The target is a bacterial single-stranded DNA-binding protein, with this sequence: MSSLNRVILIGRLVRDPELRTTNTGKSVVEFSIAVDKRFKPQDPSQPTADFFRCKAWDKTAEFVSNYLSKGRLAAVEGRIETRKFVDKEGNNREIFEIVADSVQGLDRPRDDAPGNAGGGQSYGGGGGRPAGGAAPSPDEYDPFADE

The starting design is a 78-residue minibinder: MSETDRRIVRVLERSVRRLDALPDRLPGGPANLYVAPPPPGGEFPPPEILRAPNGDLRPIKRYMRRLLRWARRYFARR

The site centers on the target strand running from Leu4 to Ile10. The binder lays its own strand alongside, pairing backbone to backbone, while its first helix crosses target Arg6, Ile8, Ala75 and Glu77 and reaches Gly105 and Leu106. A proline-rich binder loop meets target Ile10, Arg38 and Leu73. All structures and binding effects here come from computation, and none is measured. Each candidate is built from the baseline, the best design so far, and compared with it.

The first candidate is P30S/Y34W/P37L. In the starting binder, Pro30 grazes target Ser3 and Leu4, and Pro37 grazes target Ile10 and Val35. Binder Tyr34 pairs with the backbone of target Arg6 and Ile8, its ring against Val7, Leu9 and Phe52. The candidate is predicted to be a better binder than the baseline. In a shifted pose, binder Ser30 makes a backbone hydrogen bond to target Leu4, and binder Leu37 rests on target Ile10. Binder Trp34 keeps its pairing and trades target Leu9 for Ile80, while binder Ala36 gains a backbone bond to target Ile10. Fuller pairing at both ends of the strand may explain the gain, though no single replacement can be credited. All three are carried forward.

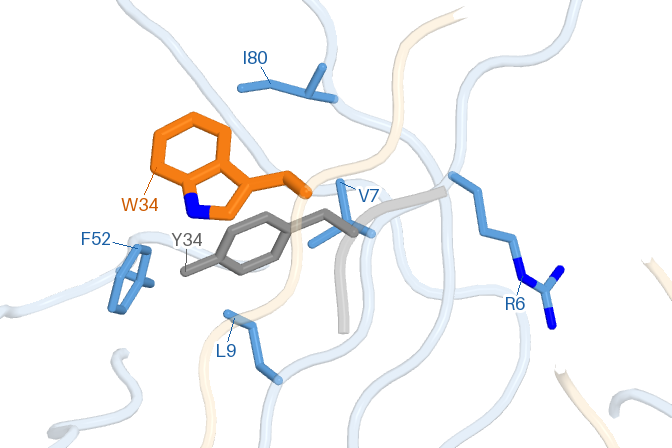
Y34W, with the old side chain in gray, the new one in orange, and target Arg6, Val7, Leu9, Phe52 and Ile80 in blue. Here and below, any dashes link polar atoms that lie close in one sampled model; a bond that most other predictions lack is treated as absent in the text.

R7E reverses a charge on the binder's first helix, where Arg7 currently lies against target Leu106 and forms a salt bridge with Asp139. Compared with the baseline, it produces looser predicted binding. Binder Glu7 hydrogen-bonds to target Gln104, the pose moves, and the proline-rich loop loses contacts with target Arg38. A shorter, acidic side chain probably cannot stand in for arginine here, so Arg7 stays.

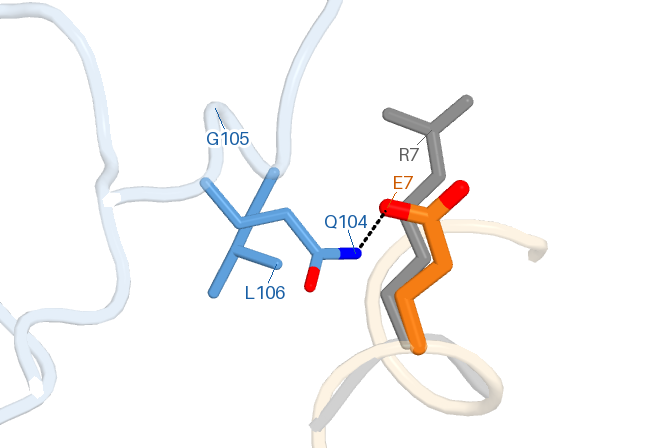
R7E near target Gln104, Gly105 and Leu106, with the old binder laid onto the new pose.

V35M changes a binder strand residue that only brushes target Ile8. Following this replacement, the modelled complex is about equally stable. Binder Met35 and Leu33 now both contact target Ile8, but binder Met64 leaves it, and binder Phe44 loses its backbone bond to target Arg38. Gains and losses seem to cancel, and the baseline is unchanged.

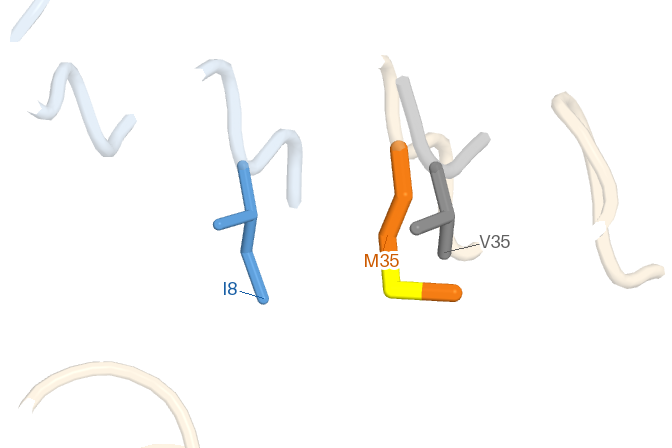
V35M beside target Ile8.

T4V removes the hydroxyl from binder Thr4, a first-helix residue that touches target Leu106 and hydrogen-bonds to its backbone. The prediction puts this candidate on par with the baseline. The pose adjusts, with binder Val4 against target Asp107, and binder Tyr63 and Trp70 against Phe144 and Pro143 in the target's tail. These contacts may offset the missing hydrogen bond. Thr4 is retained.

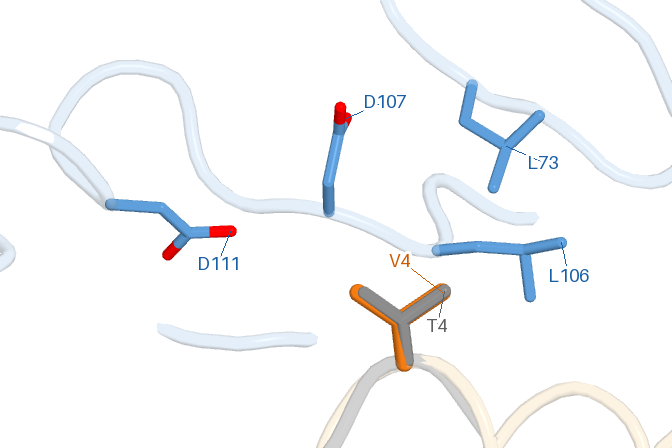
T4V with target Leu73, Leu106, Asp107 and Asp111, the old binder superimposed on the new pose.

R7T puts a short, branched residue in place of binder Arg7, which contacts target Leu106 and Asp139. Relative to the baseline, it produces far looser computed binding. The variant cannot be placed reliably on the target, so there are no new contacts to interpret. Threonine lacks arginine's reach and charge and is less suited to a helix, any of which could matter. The replacement is dropped.

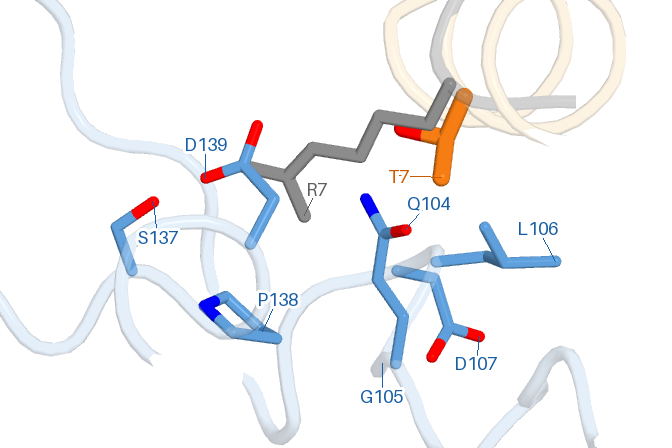
R7T laid onto the earlier design's pose, near target Gln104, Gly105, Leu106 and Asp139.

A36K lengthens a side chain at the end of the binder strand. Ala36 there pairs with the backbone of target Ile8 and Ile10 and touches Phe52. After the replacement, the complex is predicted to be far more stable. Binder Lys36 keeps those contacts, runs along target Leu9 and forms a salt bridge with Asp50, although binder Trp34 loses touch with target Phe52. Lysine plausibly suits this spot because its hydrocarbon stem covers nonpolar surface while its charged tip reaches an acid. A36K joins the baseline.

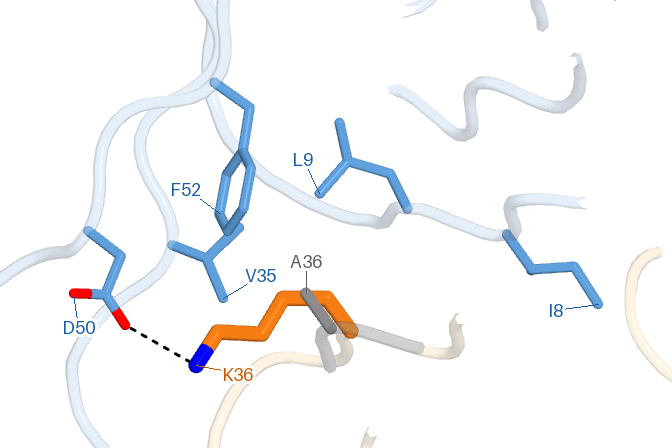
A36K among target Ile8, Leu9, Val35, Asp50 and Phe52.

S15E adds a negative charge to the first helix, where binder Ser15 hydrogen-bonds to target Glu77. This candidate is expected to bind better than the baseline. Binder Glu15 forms a salt bridge with target Arg6 and lies against Ile8 and Glu77. Binder Val11 also reaches target Glu77, while binder Arg14 loses a hydrogen bond to target Ser102. The salt bridge and added contact apparently outweigh the cost of bringing two glutamates close together. S15E is carried forward.

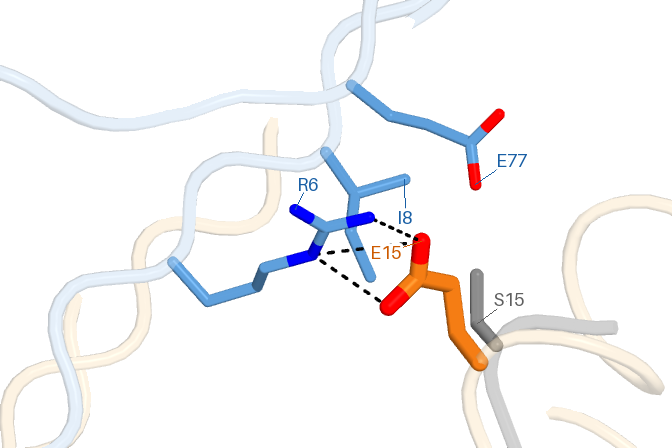
S15E with target Arg6, Ile8 and Glu77.

R7L/L19K/L33F spans the first helix and the strand. In this baseline, binder Arg7 hydrogen-bonds to the backbone of target Gly105 and touches Leu106. Binder Leu19 skims target Leu4, and binder Leu33 rests on target Arg6. Together the replacements produce much looser predicted binding. In the altered pose, binder Leu7 still meets target Leu106 but makes no hydrogen bond, and binder Lys19 brings a positive charge near target Arg6. Binder Phe33 contacts target Arg6 and Ile8, and binder Ser30 loses its bond to target Ser3. Lost hydrogen bonds and repulsion are both plausible causes, but cannot be separated. None of the three is kept.

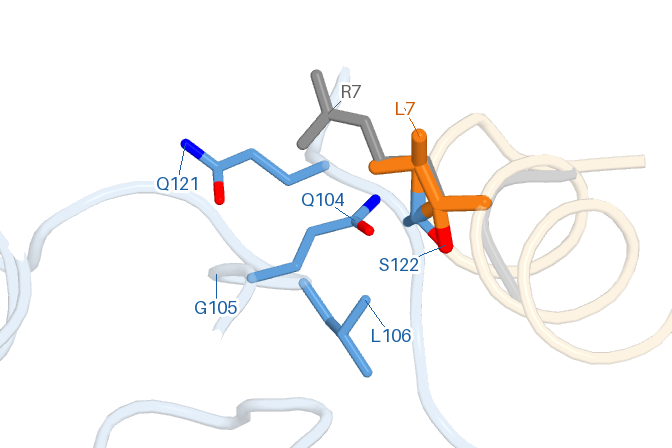
R7L near target Gln104, Gly105 and Leu106, with the old binder laid onto the new pose.

V11E/L33I/K36R alters binder Val11, which sits on target Ala75 and Glu77, and binder Leu33, which sits on target Arg6. It also replaces binder Lys36, which touches target Leu9, Val35 and Phe52 and bridges to Asp50. Following these replacements, the complex is computed to be far less stable. No trustworthy arrangement of the two proteins emerges. Placing an acid against target Ala75 and Glu77 is a reasonable suspect, but either strand replacement could contribute. The baseline stands.

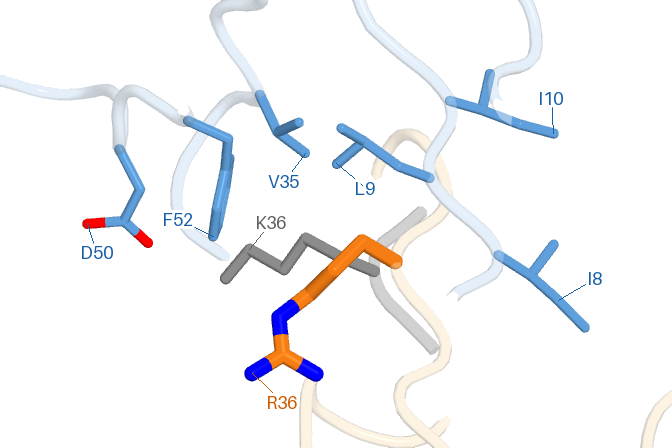
K36R laid onto the earlier design's pose, with target Leu9, Val35, Asp50 and Phe52.

R14G/L26M/L37F replaces binder Arg14, a helix residue salt-bridged to target Glu77, and two binder loop leucines, Leu26 against target Ser2 and Ser3 and Leu37 against target Ile10. The result is predicted to be a poorer binder than the baseline. In the binder, Gly14 has no persistent contact, Met26 keeps the same partners, and Phe37 leaves target Ile10 and only grazes Val35. Uncovering target Ile10 or loosening the helix with glycine could account for the loss. The set is discarded.

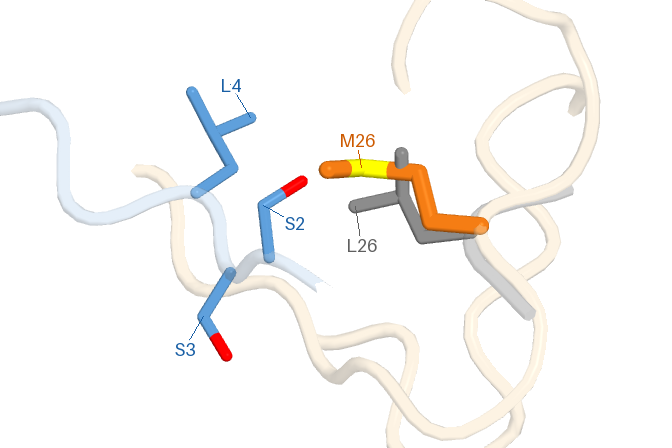
L26M beside target Ser2, Ser3 and Leu4.

E15A/K36A/P45N removes binder Glu15 and Lys36, the salt-bridge partners of target Arg6 and Asp50, along with binder Pro45, which lightly touches target Arg38. Against the baseline, it produces far looser modelled binding. Binder Ala15 scarcely reaches target Ile8 and Glu77, and binder Asn45 makes no lasting contact. Binder Ala36 keeps its backbone pairing but loses target Leu9 and Asp50. A new salt bridge from binder Arg18 to target Glu77 evidently does not compensate. Trimming two side chains that each helped earlier is the likely cause, and the baseline is kept.

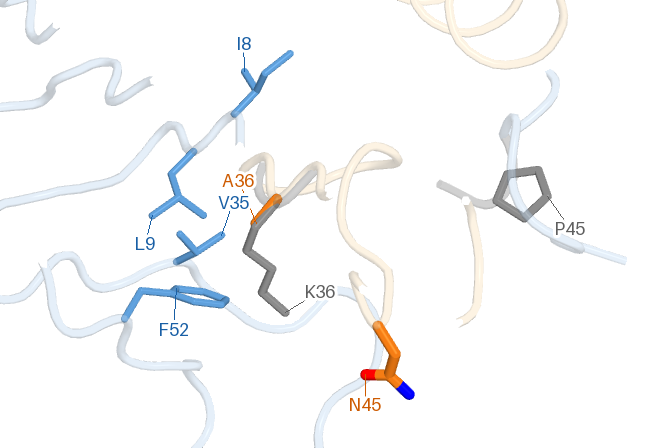
K36A and P45N with target Ile8, Leu9, Val35 and Phe52, the old binder overlaid on the new pose.

L19F/N32Q/P38V involves binder Leu19, at the edge of target Leu4; binder Asn32, paired with the backbone of target Leu4 and Arg6; and binder Pro38, against target Ile10. With these replacements, the complex is expected to be less stable. Binder Phe19 contacts target Leu4 and Arg6, and binder Gln32 preserves the pairing. Binder Val38 moves to target Val35, while binder Pro39 comes away from target Asp36 and Arg38. The proline at 38 may hold that loop in shape, though its effect is not isolated. Nothing is carried forward.

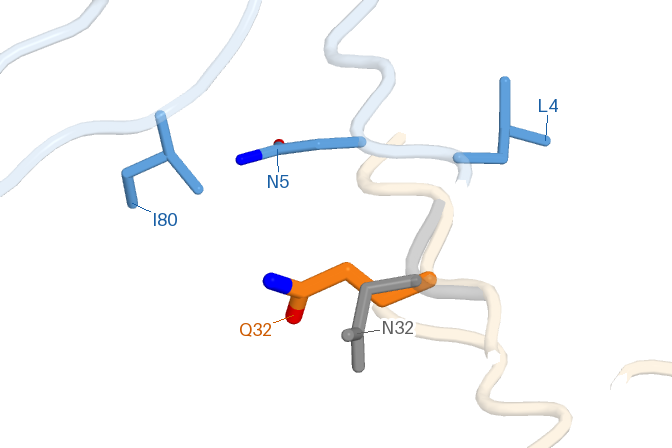
N32Q with target Leu4, Asn5 and Ile80.

L22Q makes a binder loop residue polar where it has only slight contact with target Leu4. The candidate is predicted to bind about as well as the baseline. Binder Gln22 finds no regular partner, suggesting a peripheral position. The salt bridge from binder Lys36 to target Asp50 is also absent in this model, which hints that the lysine's benefit goes beyond that bridge. Leu22 remains.

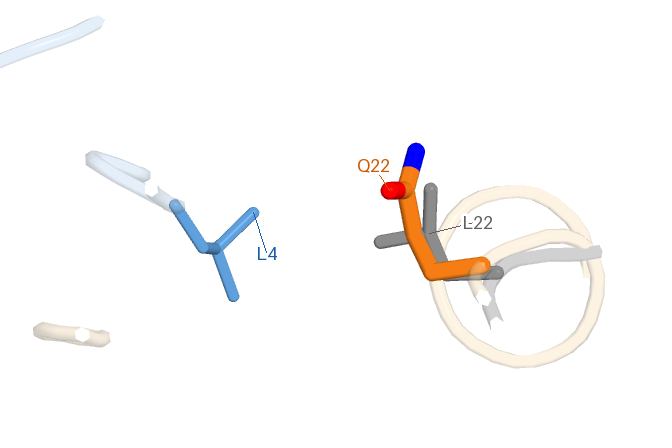
L22Q near target Leu4.

R14Y puts an aromatic ring in place of binder Arg14, which forms a salt bridge with target Glu77. Compared with the baseline, it produces roughly equivalent predicted binding. Binder Tyr14 only skims target Arg6 and Glu77, so the bridge appears dispensable, as salt bridges open to water often are. The baseline keeps Arg14.

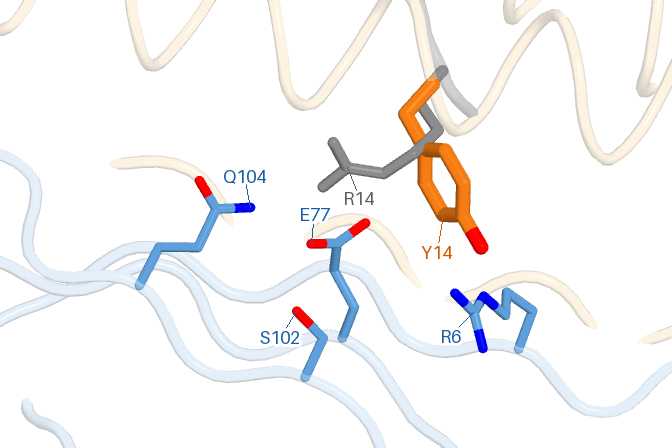
R14Y with target Arg6, Glu77, Ser102 and Gln104.

E15A, now alone, shortens binder Glu15, which bridges to target Arg6 and touches Ile8 and Glu77. Following this replacement, the modelled complex is less stable. Binder Ala15 hardly reaches target Ile8, and binder Val11 and Arg18 lose their contacts with target Glu77 and Arg6, respectively. New salt bridges from binder Arg7 and Arg14 to target Asp139 and Asp142 do not make up the difference. This supports a role for the glutamate's length and charge, and the larger loss with E15A/K36A/P45N suggests that the other replacements there add a cost. Glu15 stays.

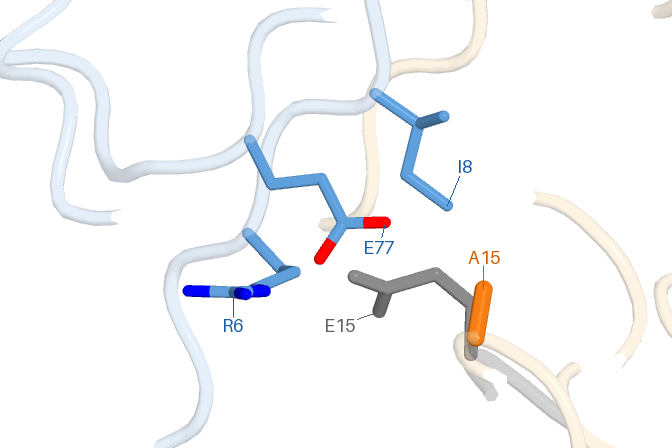
E15A beside target Arg6, Ile8 and Glu77.

R7I places a branched hydrophobic residue where binder Arg7 touches target Leu106 and bonds to the backbone of Gly105. It is expected to be a poorer binder than the baseline. Binder Ile7 lies against target Gln104 and Leu106 without the hydrogen bond. Elsewhere, binder Lys36 loses its bridge to target Asp50, and binder Pro39 and Met64 leave target Arg38 and Ile8. Nonpolar contact alone seems insufficient at position 7, and the replacement is set aside.

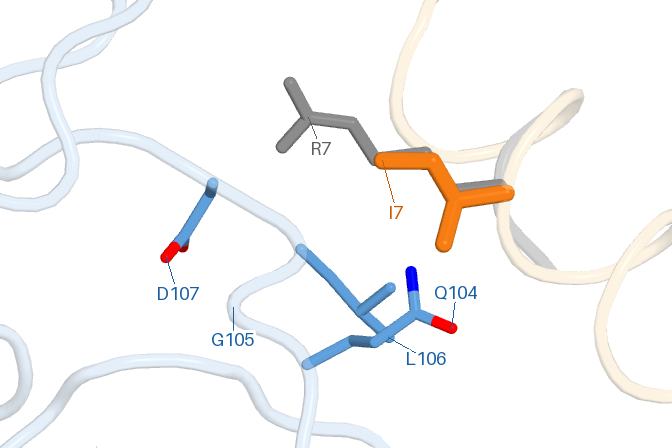
R7I with target Gln104, Gly105, Leu106 and Asp107.

E15Y/L22R/S30N changes binder Glu15, the partner of target Arg6; binder Leu22, which brushes target Leu4; and binder Ser30, hydrogen-bonded to target Ser3 and Leu4. Relative to the baseline, it produces much looser computed binding. Binder Tyr15 covers target Ile8 and Glu77 but forms no salt bridge. Binder Arg22 stays marginal, binder Asn30 keeps only the bond to target Leu4, and the bridge from binder Lys36 to target Asp50 disappears. Losing the glutamate probably contributes, as with E15A, but the shares are unresolved. The candidate is not adopted.

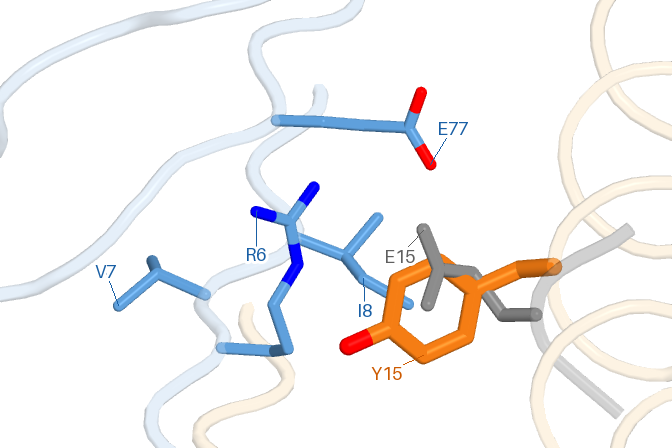
E15Y with target Arg6, Val7, Ile8 and Glu77.

The best design overall carries S15E/P30S/Y34W/A36K/P37L. It is predicted to bind far better than the start, and its interface is modelled with confidence.

Its sequence is: MSETDRRIVRVLEREVRRLDALPDRLPGGSANLWVKLPPPGGEFPPPEILRAPNGDLRPIKRYMRRLLRWARRYFARR

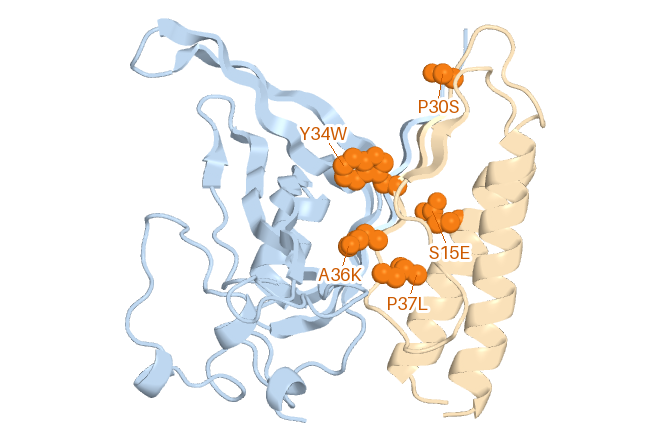
The whole final complex, with the target in pale blue, the binder in pale orange and the side chains that differ from the start as orange spheres.

The predictions favor a binder whose backbone pairs with target Leu4 through Ile10, using binder positions 30, 32, 34 and 36. The clearest gain comes from lysine at 36, long enough to cover target Leu9 and Phe52 and positively charged beside Asp50. Binder Ser30, Trp34 and Leu37 are favored as a group, adding backbone pairing and nonpolar contact with target Ile80 and Ile10. On the binder's first helix, the predictions favor glutamate at 15, facing target Arg6, and arginine at 7, which can both lie along target Leu106 and donate a hydrogen bond nearby.

They disfavor acidic, short or purely hydrophobic residues at binder position 7, and trimming position 15 to alanine. An acid at 11, glycine at 14, a positive charge at 19, phenylalanine at 37 and loss of the proline at 38 also call for caution, though each appears only in combination. Binder positions 4, 14, 22 and 35 accept valine, tyrosine, glutamine and methionine, respectively, with little predicted change in binding.